# A nanobody against an HPt domain-containing protein

The target is an HPt domain-containing protein from Flavobacteriaceae: MDVVPNLDYICQLSQGDKSFIHEILQVIKKELPLEIWTYNLHLAEEDFVMAAEDVHKLKHKISILGMEKGYHLAVDHEENLIKGNVSLKLDFDEILELMLCFIEKT

The starting nanobody has 118 residues: EVQLVESGGGLVQPGGSLTLSCAASGFTFSSYSMAWYRQAPGKKRELVAGVTSSGILAYMDSVKGRFTISRDNAKNSVYLQMNSLRAEDTAVYYCAAFKFVLRYQGYWGQGTLVTVSS

The two are predicted to dock like this:
Amino acid sequence: MDVVPNLDYICQLSQGDKSFIHEILQVIKKELPLEIWTYNLHLAEEDFVMAAEDVHKLKHKISILGMEKGYHLAVDHEENLIKGNVSLKLDFDEILELMLCFIEKT
Amino acid sequence: EVQLVESGGGLVQPGGSLTLSCAASGFTFSSYSMAWYRQAPGKKRELVAGVTSSGILAYMDSVKGRFTISRDNAKNSVYLQMNSLRAEDTAVYYCAAFKFVLRYQGYWGQGTLVTVSS
């Protein structure tokens, strides 16, 4: 579960309230694509400071979706980007793809 | 060879409308997210709107309610309907396609110019 998106954390926060879970998921569905597409732009322009800020926002959604290993990778990727290091880009992109697939099915 | 070709730009008065089109070839269009970006003179490129491969639409606040994005997978095309145009919408508009399994790249078009001027 720490690598795959799940609702465990959201369920814990909501104490199982389905209406609250739905509301959180609607916010994520609206915000996640915009954050990803902004991140893609900053990477394509090699604006690594702005890309790191994008990763900072994205890691909060990674945490909310219960992806603990993904969160730690996002912290490392954010730090690497500040130094101009893109070595974790492909791994981070896989996390984003998993998140998009999850919210589209949920 | 991957190509994204934007069209539909032009000169329009404030309050007017334009429809931009982006024709795609060289990849499996239906499996990609599509987005429109724009770059005004002297400014950095910014996101405008996008649509996922599954059809989820998203808009930046500056265009929400005025612009509508749509895709037609049968025609390998994405569209941006722009209504209630303002001078600040003047920019080169770029179409882009993304799928995260591709290293270093989204695909980008060459752009189409929209000028909003009285």
């Amino acid at each position: 579960m720490d690598v795959v998106p799940n609702l465990d954390y959201i369920c814990q926060l909501s104490q199982g309230d389905k209406s609250f879970i739905h509301e959180i998921l609607q916010v994520i569905k609206k915000e996640l694509p915009l954050e990803i597409w902004t991140y893609n732009l900053h990477l394509a322009e090699e604006d690594f400071v702005m890309a790191a800020e994008d990763v900072h926002k994205l890691k909060h959604k990674i945490s909310i979706l219960g992806m603990e290993k993904g969160y730690h990778l996002a912290v490392d990727h954010e730090e690497n980007l500040i130094k101009g290091n893109v070595s974790l880009k492909l791994d981070f992109d896989e996390i984003l793809e998993l998140m998009l697939c999850f919210i589209e099915k949920t | 060879e991957v190509q994204l070709v934007e069209s539909g730009g032009g000169l329009v008065q404030p309050g007017g409308s334009l429809t931009l089109s982006c024709a795609a070839s060289g990849f499996t269009f239906s499996s990609y997210s599509m987005a429109w970006y724009r770059q005004a003179p002297g400014k950095k490129r910014e996101l405008v709107a996008g649509v996922t491969s599954s059809g989820i639409l998203a808009y930046m606040d500056s265009v929400k309610g005025r612009f509508t994005i749509s895709r037609d997978n049968a025609k390998n095309s994405v569209y941006l309907q722009m209504n209630s145009l303002r001078a600040e919408d003047t920019a080169v508009y770029y179409c882009a396609a993304f799928k995260f399994v591709l290293r270093y790249q989204g695909y980008w078009g060459q752009g189409t110019l929209v000028t909003v001027s009285s």

The site is mostly helical. The nanobody's framework covers target Leu34, Trp37 and Leu41, while CDR1 and CDR2 also meet the tryptophan. CDR2 reaches target Glu104, and CDR3 lies against target Ile36, Asn40, Glu97 and Leu100.

All structures and effects on binding here are computed predictions, not measurements. Numbering runs sequentially along each chain, without an antibody scheme. Target residues are labelled as such, and all others belong to the nanobody. Each variant is built on and compared with the incumbent, the best design so far.

## CDR2 and the CDR3 contact at position 100

Ala58 rests against target Leu34, which Tyr59 only grazes. Does A58Y + Y59M make the predicted association less stable?

Yes, it becomes less stable, and the starting design remains the incumbent. The variant cannot be placed reliably on the target, so contacts offer no explanation and neither edit can be singled out.

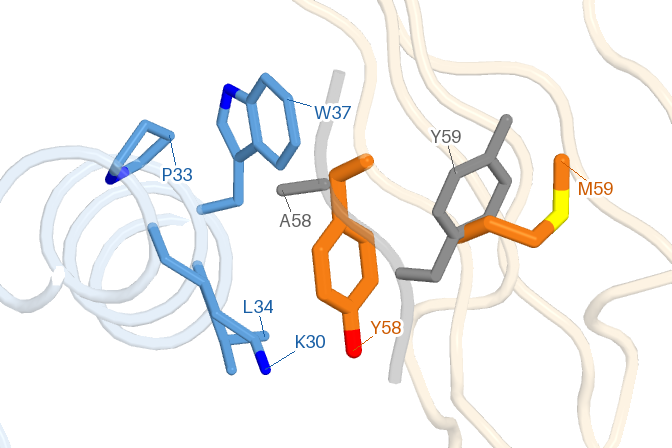
A58Y + Y59M near target Lys30, Pro33, Leu34 and Trp37, with old side chains gray, new ones orange and target residues blue. Here and below, any dashes link polar atoms that lie close in one sampled model; only those that persist from model to model count as bonds in the text.

Thr52 in CDR2 lies against target Trp37. If we make T52H, do we lose predicted affinity?

Yes, it falls. His52 still meets the tryptophan, and Ile56 gains a contact with target Pro33. The imidazole ring may fit less comfortably than the compact threonine.

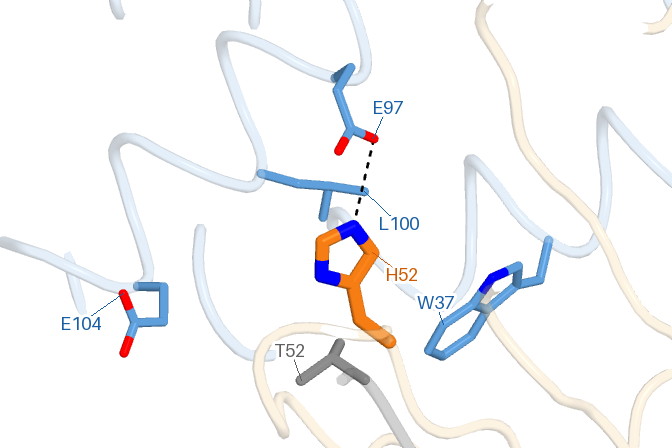
T52H beside target Trp37, Glu97, Leu100 and Glu104.

Phe100 in CDR3 contacts target Ile36, Glu97 and Leu100. What does F100L do to predicted affinity?

It raises it, and F100L is carried forward. The new leucine keeps target Ile36 and Glu97 and trades target Leu100 for Leu96. A smaller, more flexible hydrophobic side chain may settle more easily between these helices.

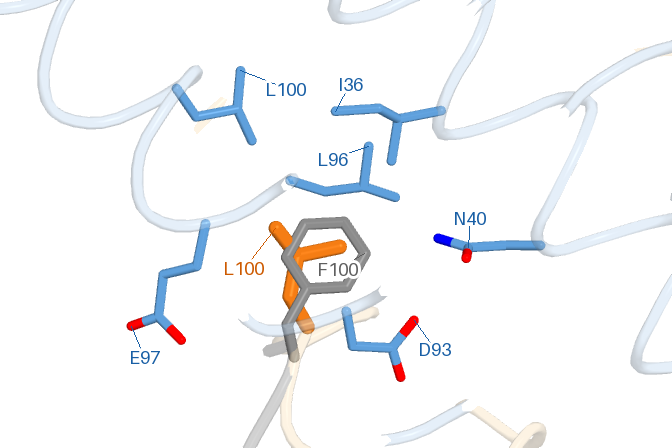
F100L among target Ile36, Leu96, Glu97 and Leu100.

## Around target Trp37

Gly50 in CDR2 just brushes target Trp37. Is G50A predicted to bind better than, worse than or the same as the incumbent?

Far worse, and no dependable bound arrangement emerges. The edit adds only a methyl group, which suggests that there is very little room beside the indole ring.

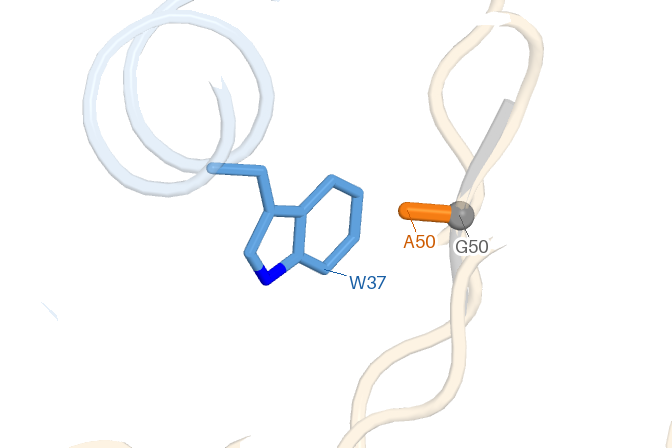
G50A beside target Trp37, with the variant laid onto the incumbent's pose.

Ser33 in CDR1 touches target Trp37, and Ser54 in CDR2 hydrogen-bonds to target Glu104. Is S33G + S54T a predicted gain in affinity?

No, it greatly reduces modelled affinity, and the binding geometry is uncertain. Glycine removes a contacting side chain, and threonine's methyl could disturb the hydrogen bond, but the two effects cannot be separated.

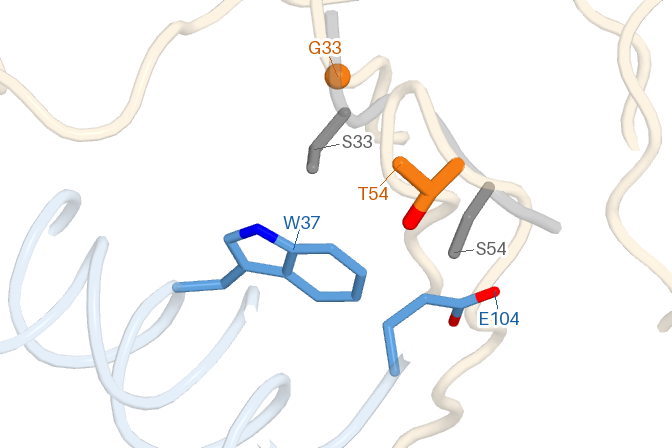
S33G + S54T with target Trp37 and Glu104.

The incumbent still has Ser33 against target Trp37 and Tyr59 at the edge of target Leu34. Does S33T + Y59S make the modelled complex less stable?

Yes, much less stable, with no trustworthy pose to inspect. Branching at position 33 might crowd the tryptophan, or losing the ring of Tyr59 might leave CDR2 less well supported.

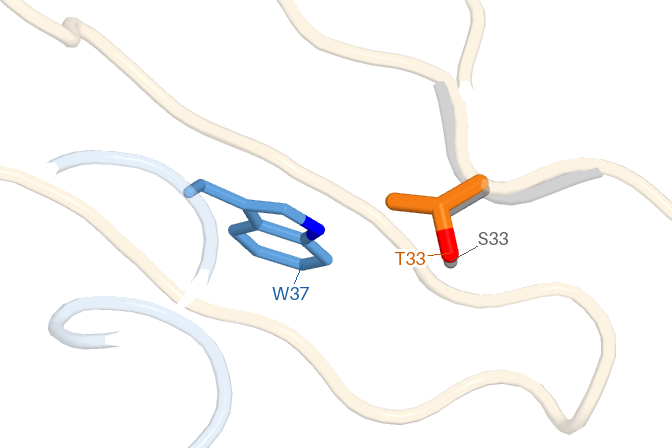
S33T next to target Trp37, superimposed on the incumbent's pose.

## CDR3 and the target Leu34–Trp37 patch

In CDR3, Val101 makes glancing contact with target Glu97, as Tyr104 does with target Lys89. If we make V101G + Y104D, do we lose predicted affinity?

No, we gain a great deal, and both edits are carried forward. The Gly101 backbone hydrogen-bonds to target Asp93, and the Leu102 backbone to target Lys89. The nanobody's Leu100 adds a contact with target Asp93, and Gln105 one with target Leu43, while Asp104 stays peripheral. Glycine's flexibility may let the loop lie closer to the helix, though this pair alone cannot assign credit.

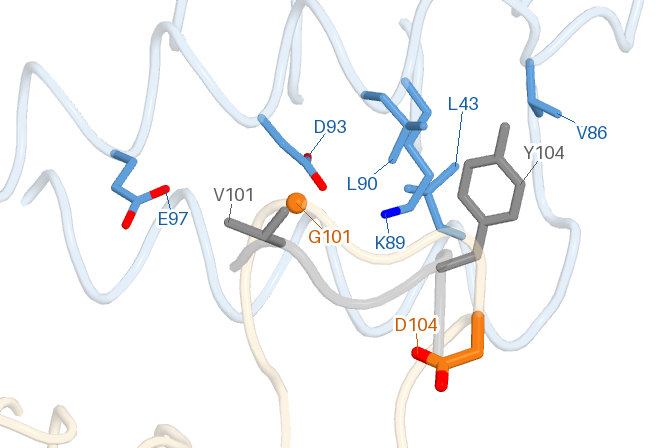
V101G + Y104D facing target Leu43, Lys89, Asp93 and Glu97.

Ser33 meets target Trp37, and Gln105 in CDR3 lies across target Leu43 and Ala44. What does S33M + Q105P do to computed affinity?

It leaves it about unchanged, so the incumbent stays. Met33 reaches target Ile36, Trp37 and Leu100, and Ala35 also meets the tryptophan, but Pro105 keeps only target Ala44. Position 33 apparently has room for a long side chain, although the added contacts bring no net benefit here.

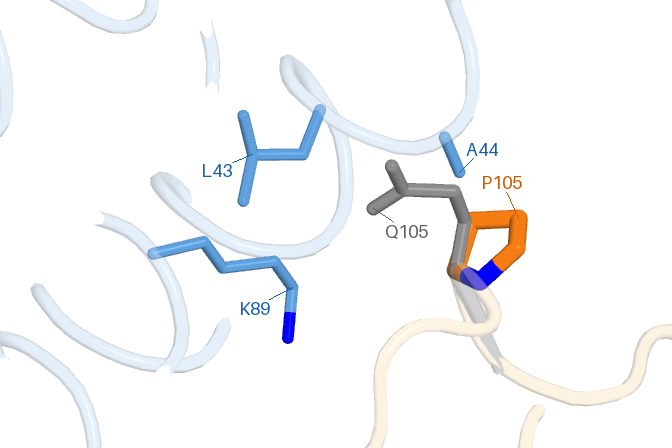
Q105P near target Leu43, Ala44 and Lys89.

In the incumbent, Ala58 sits against target Leu34 and Trp37. Is A58W better, worse or the same for predicted binding?

Far worse. Trp58 touches the same residues, but Met60 loses target Leu34 and the distant Arg103 loses target Leu90. The bulky ring probably shifts how the whole nanobody sits.

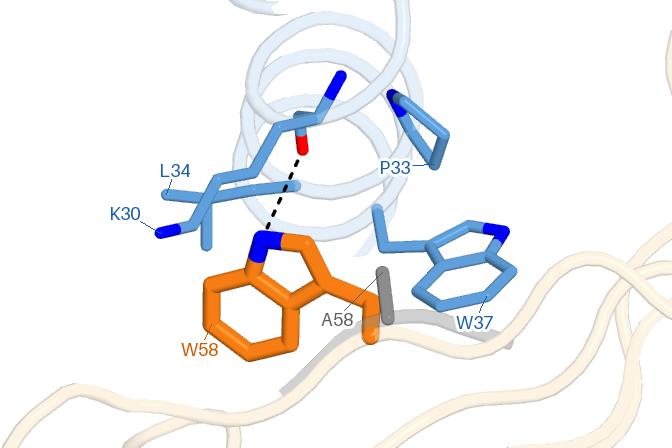
A58W beside target Lys30, Pro33, Leu34 and Trp37.

Ser33 contacts target Trp37, whereas Leu57 in CDR2 has no consistent partner on the target. Is S33R + L57P expected to gain affinity?

Yes, predicted affinity improves, and this variant becomes the incumbent. Arg33 lies against target Trp37 and hydrogen-bonds to target Asn40. Ala35 gains contact with the tryptophan as Thr52 loses it. Arginine's long stem and polar tip plausibly suit this spot, but Pro57 may also contribute by stiffening CDR2.

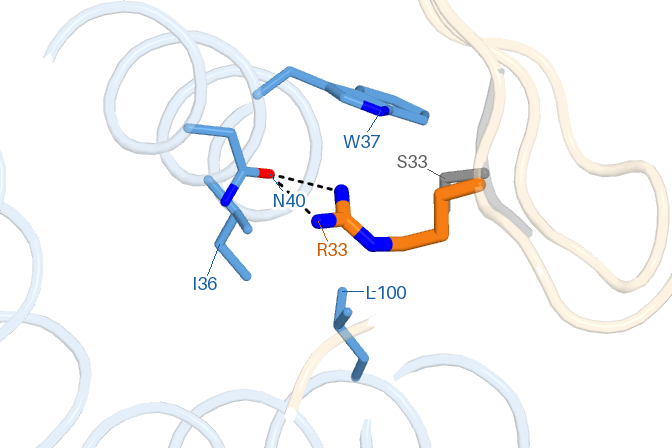
S33R among target Ile36, Trp37, Asn40 and Leu100.

Gly101 hydrogen-bonds to target Asp93 through its backbone. Does G101F make the predicted association less stable?

Yes, far less stable. The hydrogen bond survives, Phe101 contacts target Asp93, Glu94 and Glu97, and Phe98 picks up target Trp37. A likely cost is that the hydrophobic ring shields acidic groups from water without offering them polar partners.

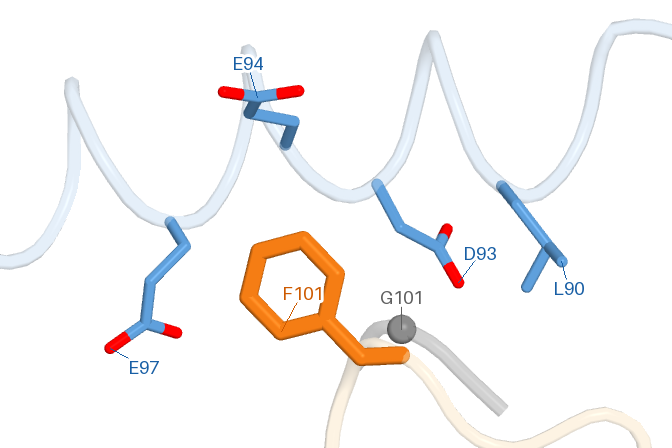
G101F against target Leu90, Asp93, Glu94 and Glu97.

Ala58 touches target Leu34, and Gln105 touches target Leu43 and Ala44. If we make A58D + Q105P, do we lose modelled affinity?

Yes, it falls steeply, and the nanobody has no well-defined placement. Since Q105P is tolerated alongside S33M, suspicion falls on Asp58, which would put a charge against a hydrophobic surface.

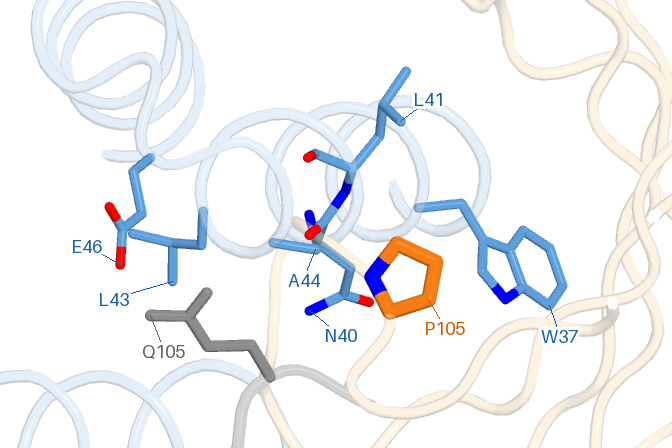
Q105P near target Leu41, Leu43 and Ala44, with the variant overlaid on the incumbent's pose.

The nanobody's Leu100 lies along target Asp93, Leu96 and Glu97, and Gln105 still meets target Leu43 and Ala44. What does L100F + Q105P do to predicted affinity?

It leaves it about the same, and neither edit is kept. Phe100 adds target Ile36 and Leu100, Phe98 gains target Trp37, and Pro105 gives up target Leu43. Leucine's earlier advantage may therefore depend on the surrounding loop, which now differs.

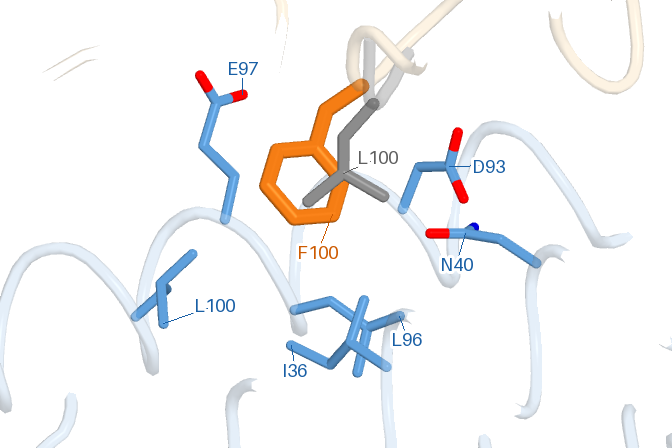
L100F among target Ile36, Asp93, Leu96, Glu97 and Leu100.

## The base of CDR2 and the flanks of CDR3

Gly50 and Val51 both skim target Trp37. Is G50A + V51L predicted to bind better than, worse than or the same as the incumbent?

Far worse. Ala50 now presses on the tryptophan, while Leu51 remains marginal. Arg33 swaps its hydrogen bond to target Asn40 for a salt bridge to target Glu97, and Ser54 loses its bond to target Glu104. Together with G50A alone, this suggests that the added methyl pushes the interface out of alignment.

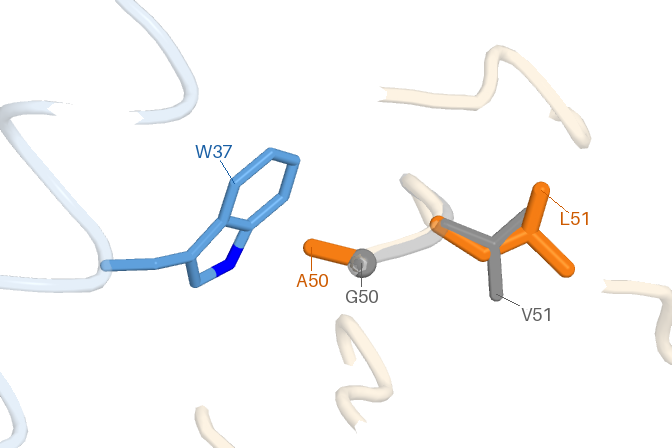
G50A + V51L beside target Trp37.

Gln105 spans target Leu43 and Ala44. Is Q105S a predicted gain-of-affinity edit?

No, computed affinity is essentially unchanged, and glutamine stays. Ser105 reaches only target Ala44, so the contact with target Leu43 seems to contribute little.

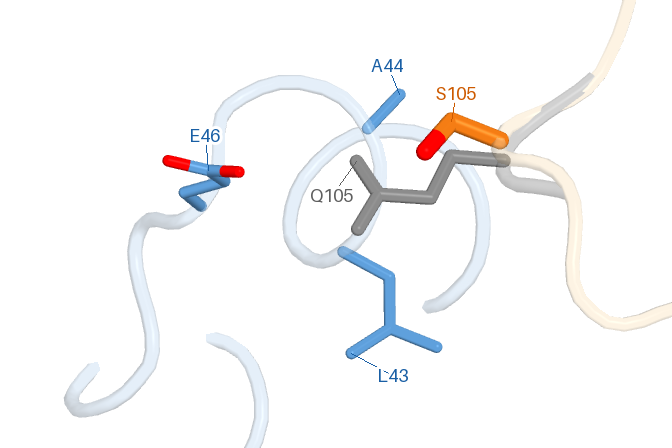
Q105S near target Leu43, Ala44 and Glu46.

Arg33 rests on target Trp37 and bonds to target Asn40, while Gly50 lies just within reach of the tryptophan. Does R33N + G50M make the modelled association less stable?

Yes, much less stable, and the pose is too uncertain to read. Methionine probably overfills a space that seems tight even for alanine, and asparagine may be too short to replace arginine's bond.

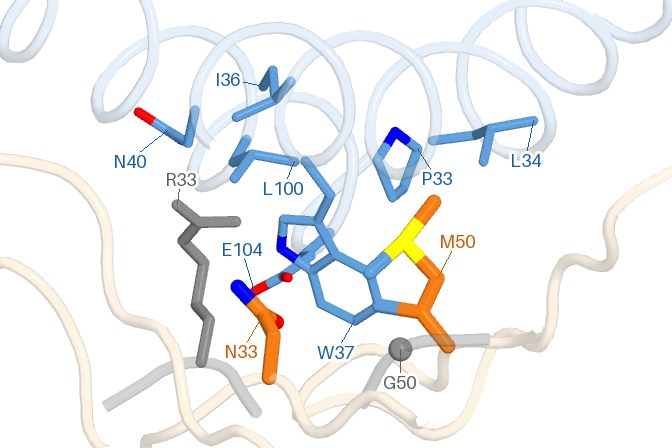
R33N + G50M with target Leu34, Ile36, Trp37 and Asn40.

Asp104 has only a faint contact with target Lys89. If we make D104Y, do we lose predicted affinity?

No, it is kept, and the incumbent stands. The restored tyrosine is just as peripheral. This points to Gly101 as the main source of the earlier gain from V101G + Y104D.

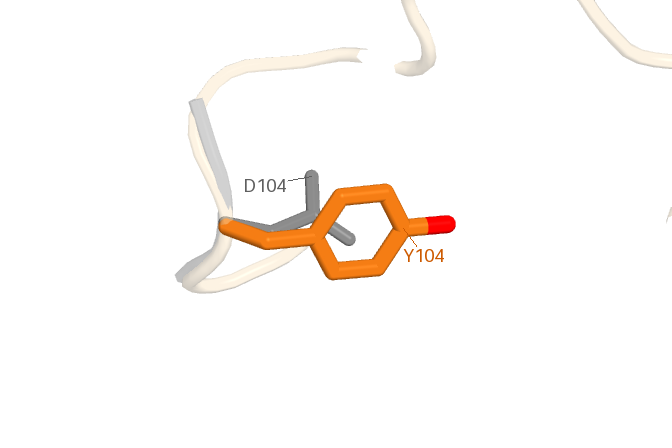
D104Y, with no target residue close enough to be drawn.

Phe98 lies against target Asn40, and the nanobody's Leu100 against target Asp93, Leu96 and Glu97. What does F98L + L100I do to computed affinity?

It lowers it sharply. Leu98 still meets target Asn40, but Ile100 loses target Leu96. Branching near the backbone may misdirect the side chain at position 100, or the aromatic ring at 98 may be needed. The pair does not distinguish these possibilities.

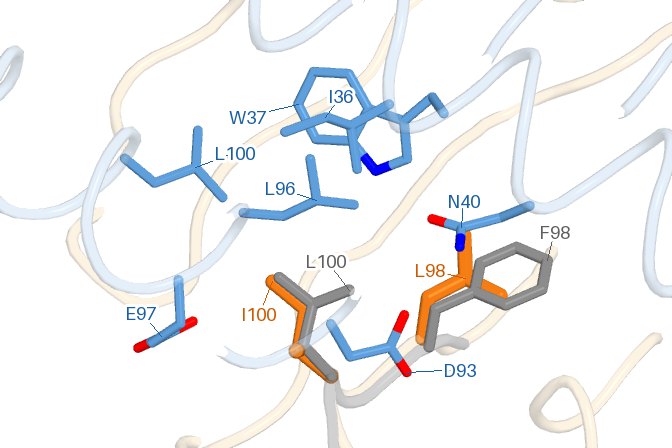
F98L + L100I among target Trp37, Asn40, Asp93, Leu96 and Glu97.

## The whole interface

The best design overall carries S33R + L57P + F100L + V101G + Y104D and is predicted to bind far better than the start, with a confidently modelled interface.

Its sequence is: EVQLVESGGGLVQPGGSLTLSCAASGFTFSSYRMAWYRQAPGKKRELVAGVTSSGIPAYMDSVKGRFTISRDNAKNSVYLQMNSLRAEDTAVYYCAAFKLGLRDQGYWGQGTLVTVSS

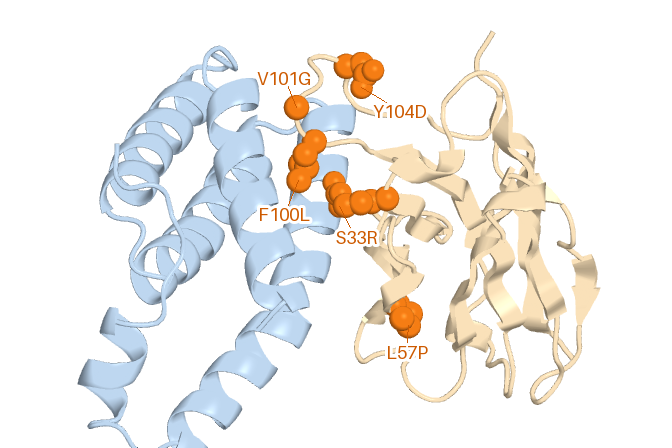
The final complex, with the target pale blue, the nanobody pale orange and side chains that differ from the start as orange spheres.

The predictions favor a close fit over target Leu34, Trp37 and Leu41. Framework Tyr37, Arg45, Leu47, Met60 and Trp108 cover this patch. Around it, Lys44 and Asp61 form salt bridges with target Asp47 and Lys30, and Ser54 hydrogen-bonds to target Glu104, though none of these is tested alone. Small residues are favored where the fit looks tight, namely glycine at 50 and alanine at 58. Position 33 accepts a long side chain, and arginine, paired with Pro57, fares best.

Along the target's acidic helix, the predictions favor glycine at 101, with the CDR3 backbone bonding to target Asp93 and Lys89. They also favor keeping Phe98 together with leucine at 100, where phenylalanine can serve in some settings. Positions 104 and 105 tolerate the alternatives tried.

For predicted affinity, avoid any side chain at 50, bulk or negative charge at 58, histidine at 52 and hydrophobic side chains at 101, even when they add contacts.